The target is a Mur ligase N-terminal catalytic domain-containing protein from the Terrabacteria group.

Target sequence: MTYYFIGIKGSGMSSLAQIMHGLGYDVMGSDKNEHFFTEVELIKKGIKIVDFNADNIKENMIIVQGNAFNDDQKKW

Starting minibinder: MKYLIVVEFDNGIELVLEVDSSAEFVQKFAEELKKGARRVELIPLDDDITEEELKELKKKYGKKNYDDFRIYVI

Folding the sequences together gives this model.
Amino acid sequence: MTYYFIGIKGSGMSSLAQIMHGLGYDVMGSDKNEHFFTEVELIKKGIKIVDFNADNIKENMIIVQGNAFNDDQKKW
Amino acid sequence: MKYLIVVEFDNGIELVLEVDSSAEFVQKFAEELKKGARRVELIPLDDDITEEELKELKKKYGKKNYDDFRIYVI
Repeated sequence: MTYYFIGIKGSGMSSLAQIMHGLGYDVMGSDKNEHFFTEVELIKKGIKIVDFNADNIKENMIIVQGNAFNDDQKKW
Repeated sequence: MKYLIVVEFDNGIELVLEVDSSAEFVQKFAEELKKGARRVELIPLDDDITEEELKELKKKYGKKNYDDFRIYVI
């Protein structure tokens, strides 16, 4: 099973992703293409960062997403 | 089955995670988080909990500015 983080460069998302990766789980996630400082450690650890795309979602993934109250558009 | 997991990391970041999954997955996940986190609390939720009740519960257990996430299996 793969952990998939939507917005993986967010500080909380990145922290959780790195813990799960360090425990030996398969970890990847999506975010925008802009540079953000949290990406440095993710890239260094080989954690896959992809553009937002619903096609990235596969069966048996564990999805981690923000619980935004006013988010009218879902990104994957 | 719905659960709330509160996670605090060594860097001071705190997460509040809504998890809707089996008790087996959630217990294993919480146990794994404890290996890398400073604090992990696991709170079972009523399946019919309202959004308002959940919001109050998050304030009760989330003690700092926290990130609010949702976790589920596809």

All structures and effects described here come from computation, and real binding may differ.

## Variant 1

On the binder's first helix, Glu32 hydrogen-bonds to target Tyr25 and Lys35 rests on target Leu23. Is E32K/K35R predicted to help or hurt?

It hurts. Lys32 hydrogen-bonds to the backbone of target Leu23 instead, and Arg35 only grazes that leucine. Losing the tyrosine bond may be the cost.

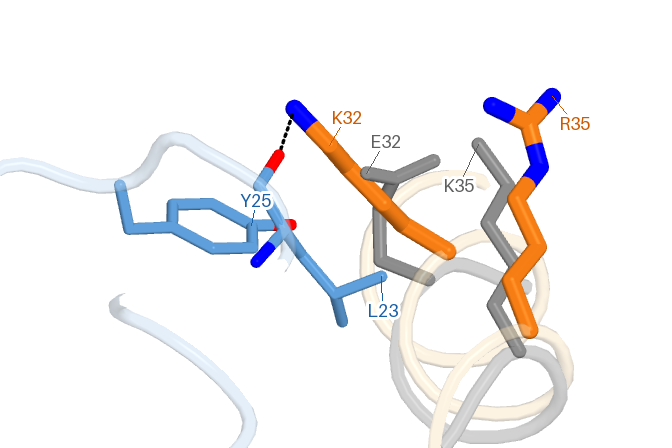
E32K/K35R beside target Leu23 and Tyr25, with old side chains gray, new ones orange and target residues blue. These views use one predicted model apiece and draw its polar contacts as dashes; the text follows the consensus of the predictions, so the two can differ.

## Variant 2

On the binder's fourth strand, Asp68 hydrogen-bonds to target Asn67, and Phe69 covers target Gly12, Met13, Val64 and Gln65. True or false: D68H/F69L would boost predicted affinity.

False; it falls. Leu69 touches less, and His68 keeps only the backbone pairing. Binder Glu18 and Arg70 also lose their bonds to target Asn67, suggesting a disrupted polar network.

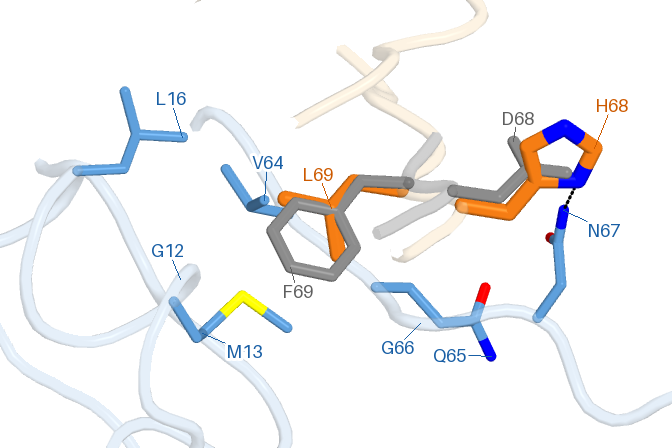
D68H/F69L near target Met13, Val64 and Asn67.

## Variant 3

Binder Glu32 bonds to target Tyr25, Gly36 skims target Ile19, Phe69 lies against target Met13 and its neighbors, and Tyr72 contacts target Ile63 and Gln65. Is E32D/G36M/F69I/Y72K predicted to bind more tightly than the best design so far?

Yes, and all four changes carry forward. Asp32 keeps the tyrosine bond and adds target Leu23, while Met36 packs against target Ile19. Ile69 retains only target Met13, and Lys72 only its backbone pairing. Better nonpolar coverage of the target helix may outweigh those losses, though no change is tested alone.

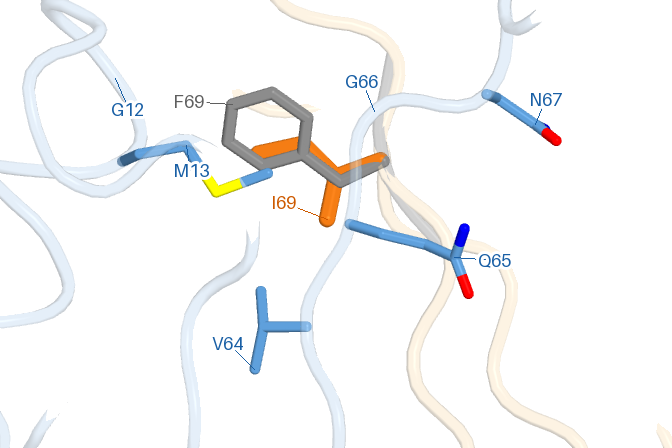
F69I near target Gly12, Met13 and Val64.

## Variant 4

Binder Phe9, on the first strand, touches target Ile19, and helical Phe29 touches target Tyr3 and Met20. What does F9L/F29L do to predicted affinity?

It raises it, making this the best design so far. The leucines keep target Ile19 and Met20, and binder Lys35 and Met36 now reach target Leu23. Smaller side chains may let the helices settle together.

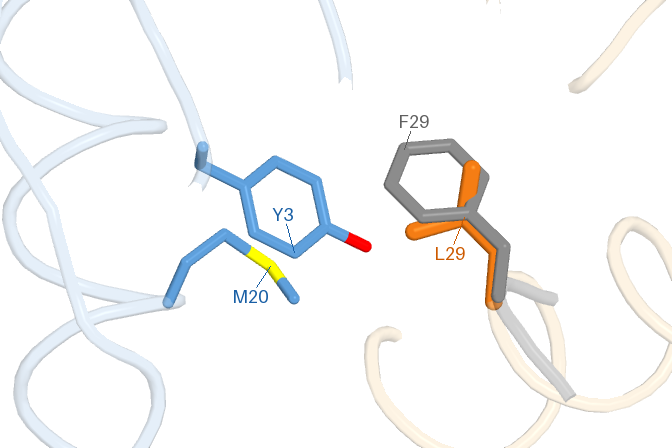
F29L beside target Tyr3 and Met20.

## Variant 5

Binder Ala37, in a loop, has no steady target contact, and Val73 brushes target Met61 and Ile62. Should we expect A37V/V73P to help or hurt?

Neither, so it is set aside. Val37 just reaches target Ile19, and Pro73 sits much as valine did. Both positions appear peripheral.

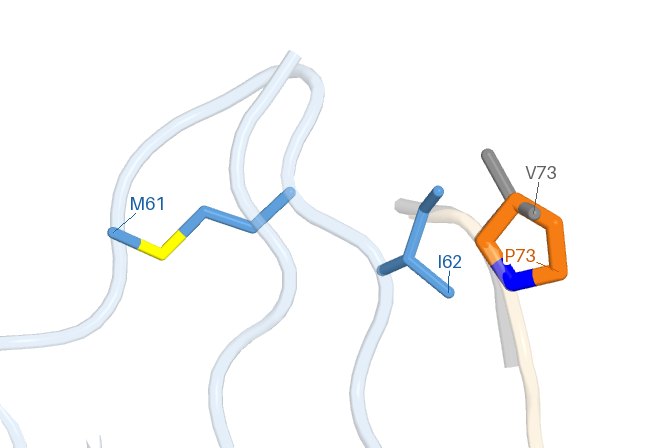
V73P beside target Met61 and Ile62.

## Variant 6

Binder Asp67 touches target Gly12, Asp68 bonds to target Asn67, and Lys72 and Ile74 pair with the target strand around Met61 and Ile63. True or false: D67P/D68Y/K72W/I74W would strengthen modelled binding.

False; it weakens. Both tryptophans pack on target Ile63, but Tyr68 loses the side-chain bond to target Asn67, as does binder Glu18, and a backbone bond to target Asn60 goes. Added bulk apparently cannot replace these bonds.

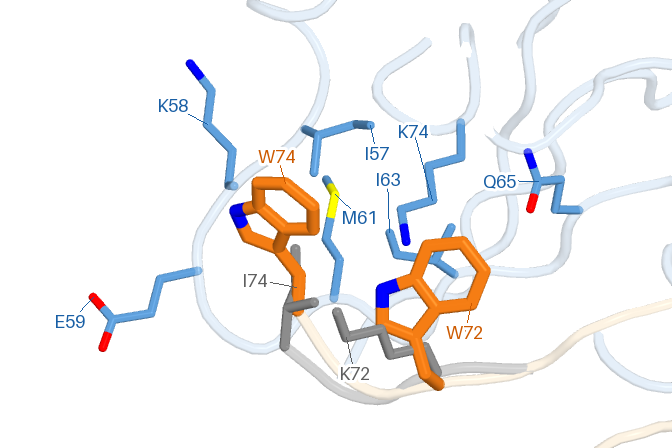
K72W/I74W near target Ile57, Ile63 and Gln65.

## Variant 7

Binder Ile13 skims target Gly12 and Ser15, Met36 covers target Ile19 and Leu23, Lys64 has no steady contact, and Ile74 pairs with target Asn60 and Met61. Does I13R/M36K/K64P/I74N bind more tightly in the prediction?

No, it is essentially unchanged and is not kept. Arg13 bonds to target Ser11, and Asn74 keeps the pairing while adding a bond to the backbone of target Lys58. Lys36 preserves methionine's contacts, probably through its long hydrocarbon stem.

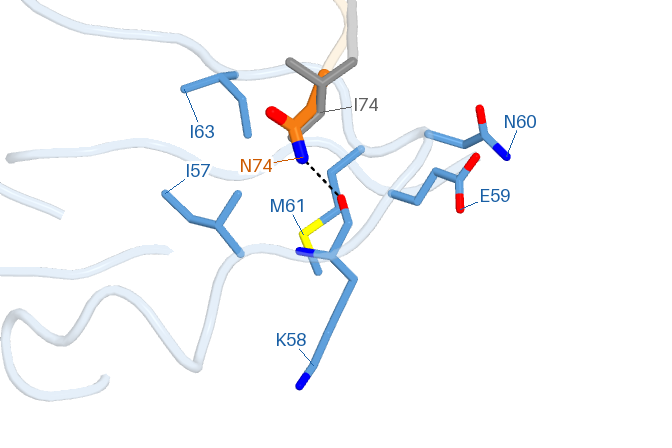
I74N near target Lys58, Asn60 and Met61.

## Variant 8

Neither binder Ala37 nor Lys55, on the second helix, steadily touches the target. How does A37V/K55R affect expected affinity?

It leaves it about level. Val37 only grazes target Ile19 and Arg55 makes no lasting contact, so there seems little to gain here.

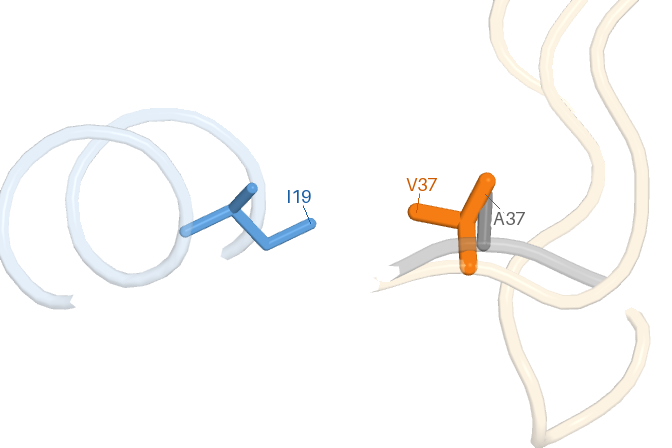
A37V beside target Ile19.

## Variant 9

Binder Ile13 lies loosely by target Gly12 and Ser15, and Val73 by target Met61 and Ile62. Does I13R/V73P help or hurt predicted binding?

Neither. Arg13 again bonds to target Ser11, while binder Leu9 slips off target Ile19. A hydrogen bond at the rim may gain little over one to water.

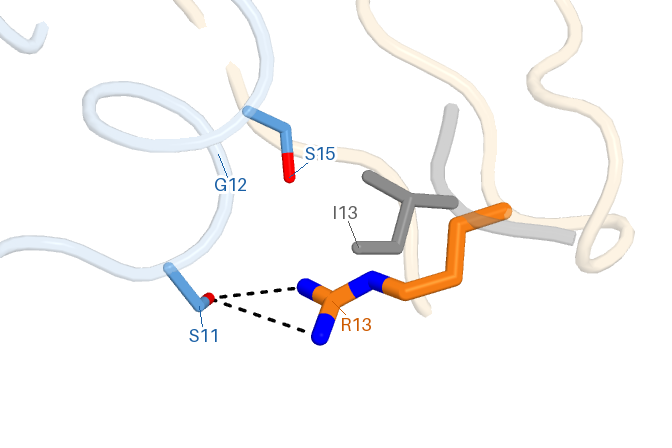
I13R near target Ser11, Gly12 and Ser15.

## Variant 10

Binder Leu15 touches target Gly12 and Leu16, Phe25 target Ile62, Met36 target Ile19 and Leu23, and Ile74 target Asn60, Met61 and Ile63. True or false: L15F/F25W/M36Q/I74V would raise computed affinity.

False; it drops sharply. The larger rings add target Ser15 and Tyr3, but binder Leu29 leaves target Met20, Asp32 leaves target Leu23, and Val74 loses the pairing with target Asn60. The bulk may prop the surfaces apart.

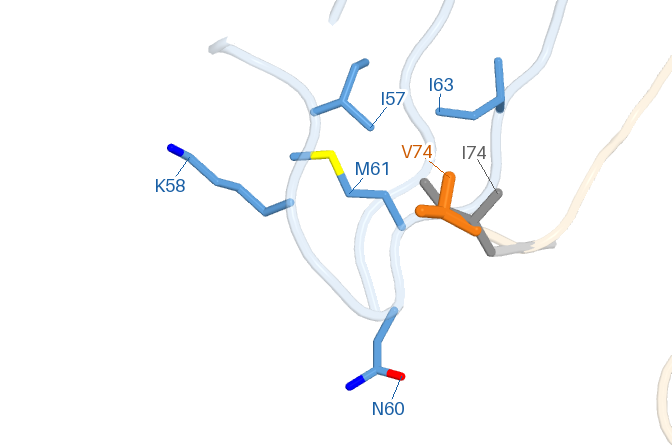
I74V near target Asn60, Met61 and Ile63.

## Variant 11

Binder Leu15, on the second strand, and Met36 both rest on the target helix, around Leu16 and Ile19 respectively. Is L15N/M36L expected to bind more tightly than the best design so far?

No, more weakly. Leu36 keeps methionine's contacts and adds target Gly22, but Asn15 scarcely meets target Gly12 and Leu16. A polar amide probably suits this nonpolar patch poorly.

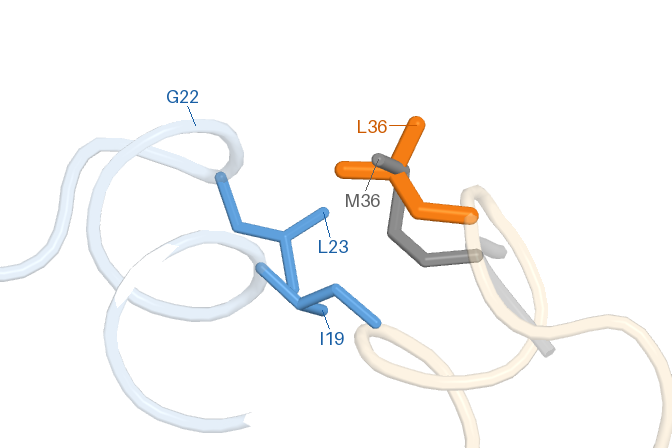
M36L beside target Ile19, Gly22 and Leu23.

## Variant 12

Binder Asp32 and Asp68 bond to target Tyr25 and Asn67, while Asp67 and Ile71 touch target Gly12 and Val64. What happens to predicted affinity with D32I/D67E/D68H/I71W?

It falls steeply, and no reliable binding arrangement emerges, so contacts cannot explain the result. Removing hydrogen-bonding aspartates could contribute, as could crowding by tryptophan.

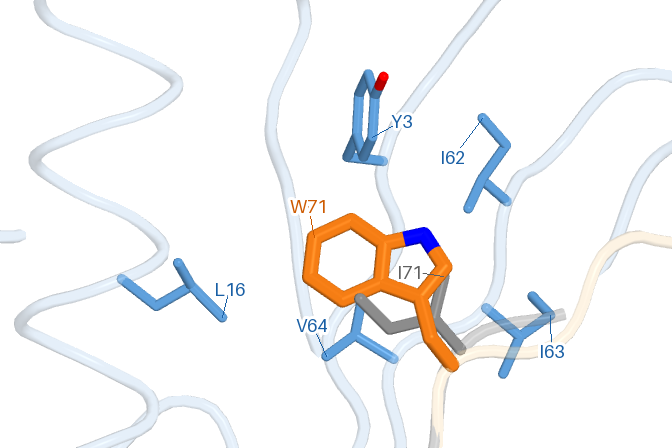
I71W near target Leu16, Ile62 and Val64.

## Variant 13

Binder Leu15 and Asp67 flank target Gly12, Lys58 grazes target Asn67, and Arg70 bonds to that asparagine. Would L15F/K58Q/D67T/R70N help or hurt modelled binding?

It hurts. Phe15 adds target Ser15, but Thr67 loosens and Gln58 loses touch. Asn70 keeps its backbone pairing with target Gln65 yet seems too short to reach target Asn67.

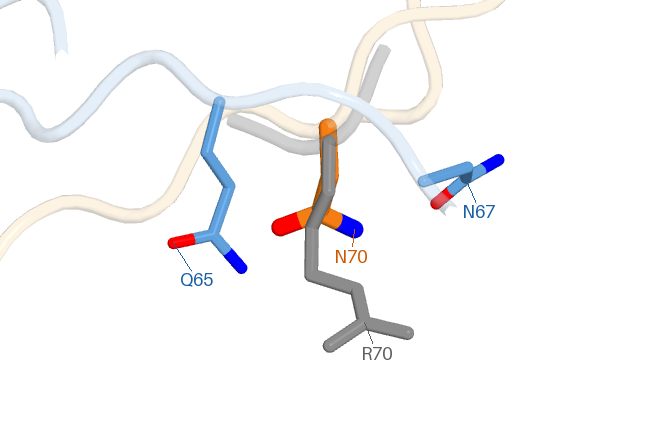
R70N beside target Gln65 and Asn67.

## Variant 14

Binder Met36 covers target Ile19 and Leu23, Asp68 bonds to target Asn67, Ile69 touches target Met13, and Val73 brushes target Ile62. True or false: M36I/D68E/I69T/V73L would improve predicted affinity.

False; it declines greatly. Leu73 packs on target Ile62, but Ile36 misses target Leu23. Glu68 keeps its bonds while binder Glu18 loses its own to target Asn67. Thr69 brings a hydroxyl to target Met13 and Val64, probably a poor match.

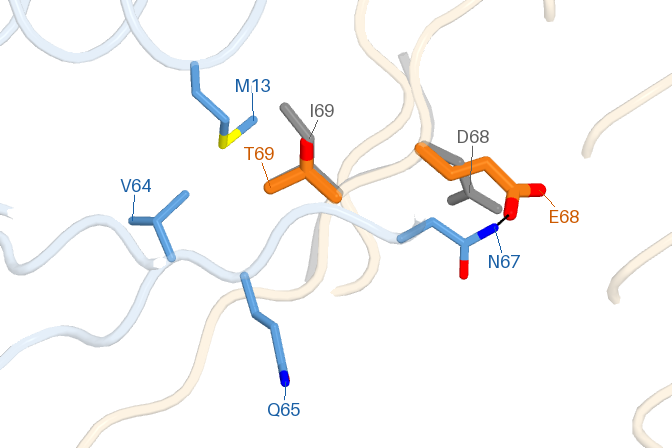
D68E/I69T near target Met13, Val64 and Asn67.

## Variant 15

Binder Phe25 rests on target Ile62, while Asp67, Asp68 and Ile69 meet target Gly12, Asn67 and Met13 in turn. Is tighter binding predicted for F25A/D67P/D68G/I69A?

No, far weaker. Ala69 still touches target Met13, but Ala25 loses its contact, Pro67 leaves target Gly12, and Gly68 offers only backbone pairing. Trimming these side chains likely removes both packing and polar support.

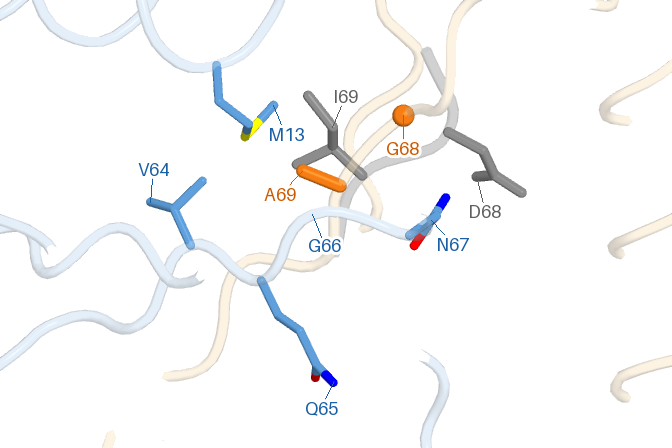
D68G/I69A near target Met13 and Asn67.

## Variant 16

Binder Phe25 and Leu29 touch target Ile62 and Met20, Lys28 skims target Tyr25, and Ile74 pairs with target Asn60 and Met61. What does F25L/K28E/L29F/I74L do to expected affinity?

It reduces it greatly. Phe29 adds target Tyr25, but Leu25 and Glu28 make no steady contact, and Leu74 loses its backbone pairing. Losing both the ring at 25 and the strand's end bonds is a plausible cause.

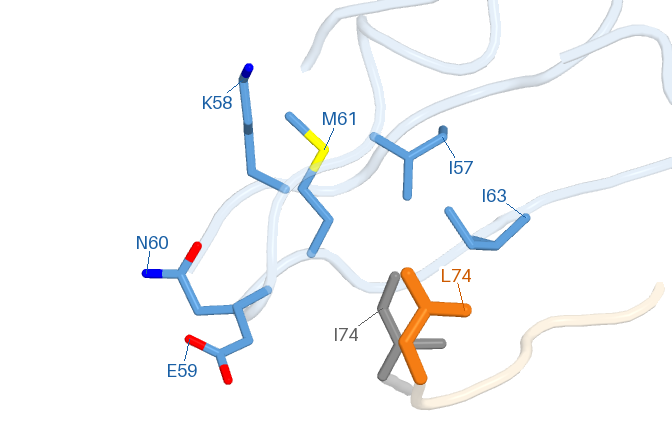
I74L near target Asn60, Met61 and Ile63.

## Variant 17

Binder Ile13 brushes target Gly12 and Ser15, and Phe25 packs against target Ile62. Is I13M/F25K predicted to help or hurt?

It hurts. Met13 stays marginal and Lys25 makes no lasting contact. Since position 13 tolerates arginine, the missing phenylalanine is the likelier cause.

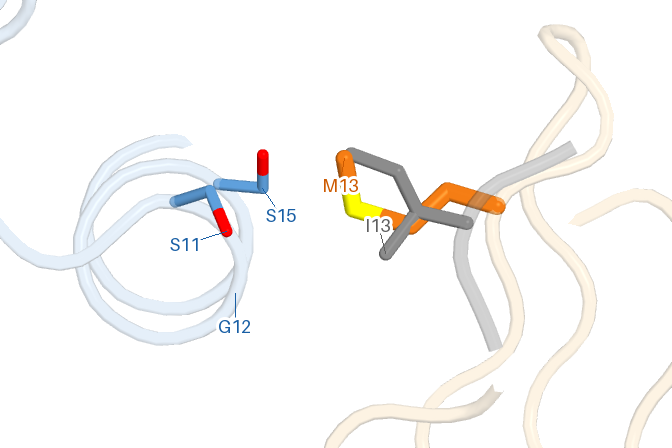
I13M near target Ser11, Gly12 and Ser15.

## What the predictions favor

The best design overall is variant 4, carrying F9L/F29L/E32D/G36M/F69I/Y72K. It is predicted to bind far better than the start, with a confidently modelled interface.

Final sequence: MKYLIVVELDNGIELVLEVDSSAEFVQKLAEDLKKMARRVELIPLDDDITEEELKELKKKYGKKNYDDIRIKVI

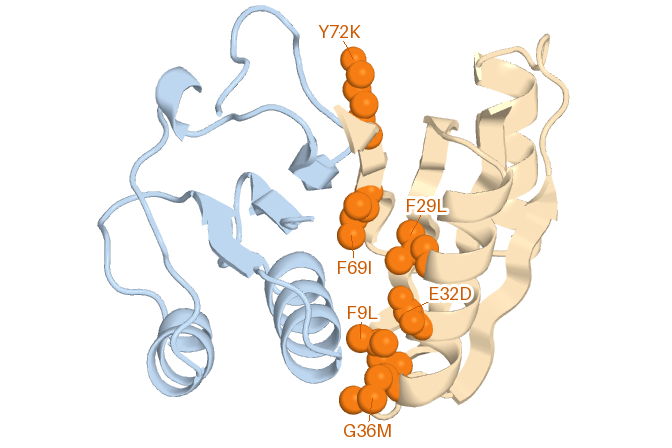
The whole final complex, with the target pale blue, the binder pale orange and changed side chains as orange spheres.

The predictions favor a binder strand that pairs with the target from Asn60 to Asn67 through the backbones of binder residues 68, 70, 72 and 74. Target Asn67 suits a polar cluster of binder Glu18, Asp68 and Arg70. Every variant replacing Asp68, or neighboring Asp67, fares worse, though always with other changes.

Elsewhere they favor moderately sized nonpolar side chains: binder Leu9, Leu15, Leu29, Met36 and Ile69 against the target helix, and Ile71 against target Val64. Binder Phe25 suits target Ile62, and Asp32 supplies a hydrogen bond to target Tyr25. Binder positions 13, 37, 55, 64 and 73 appear tolerant.

The changes to avoid, judging from these combined variants, are replacing Phe25, putting an aromatic or polar residue at 15, making 69 small or polar, and loosening the backbone pairing at 74. Extra contacts from larger rings do not by themselves bring better predicted binding.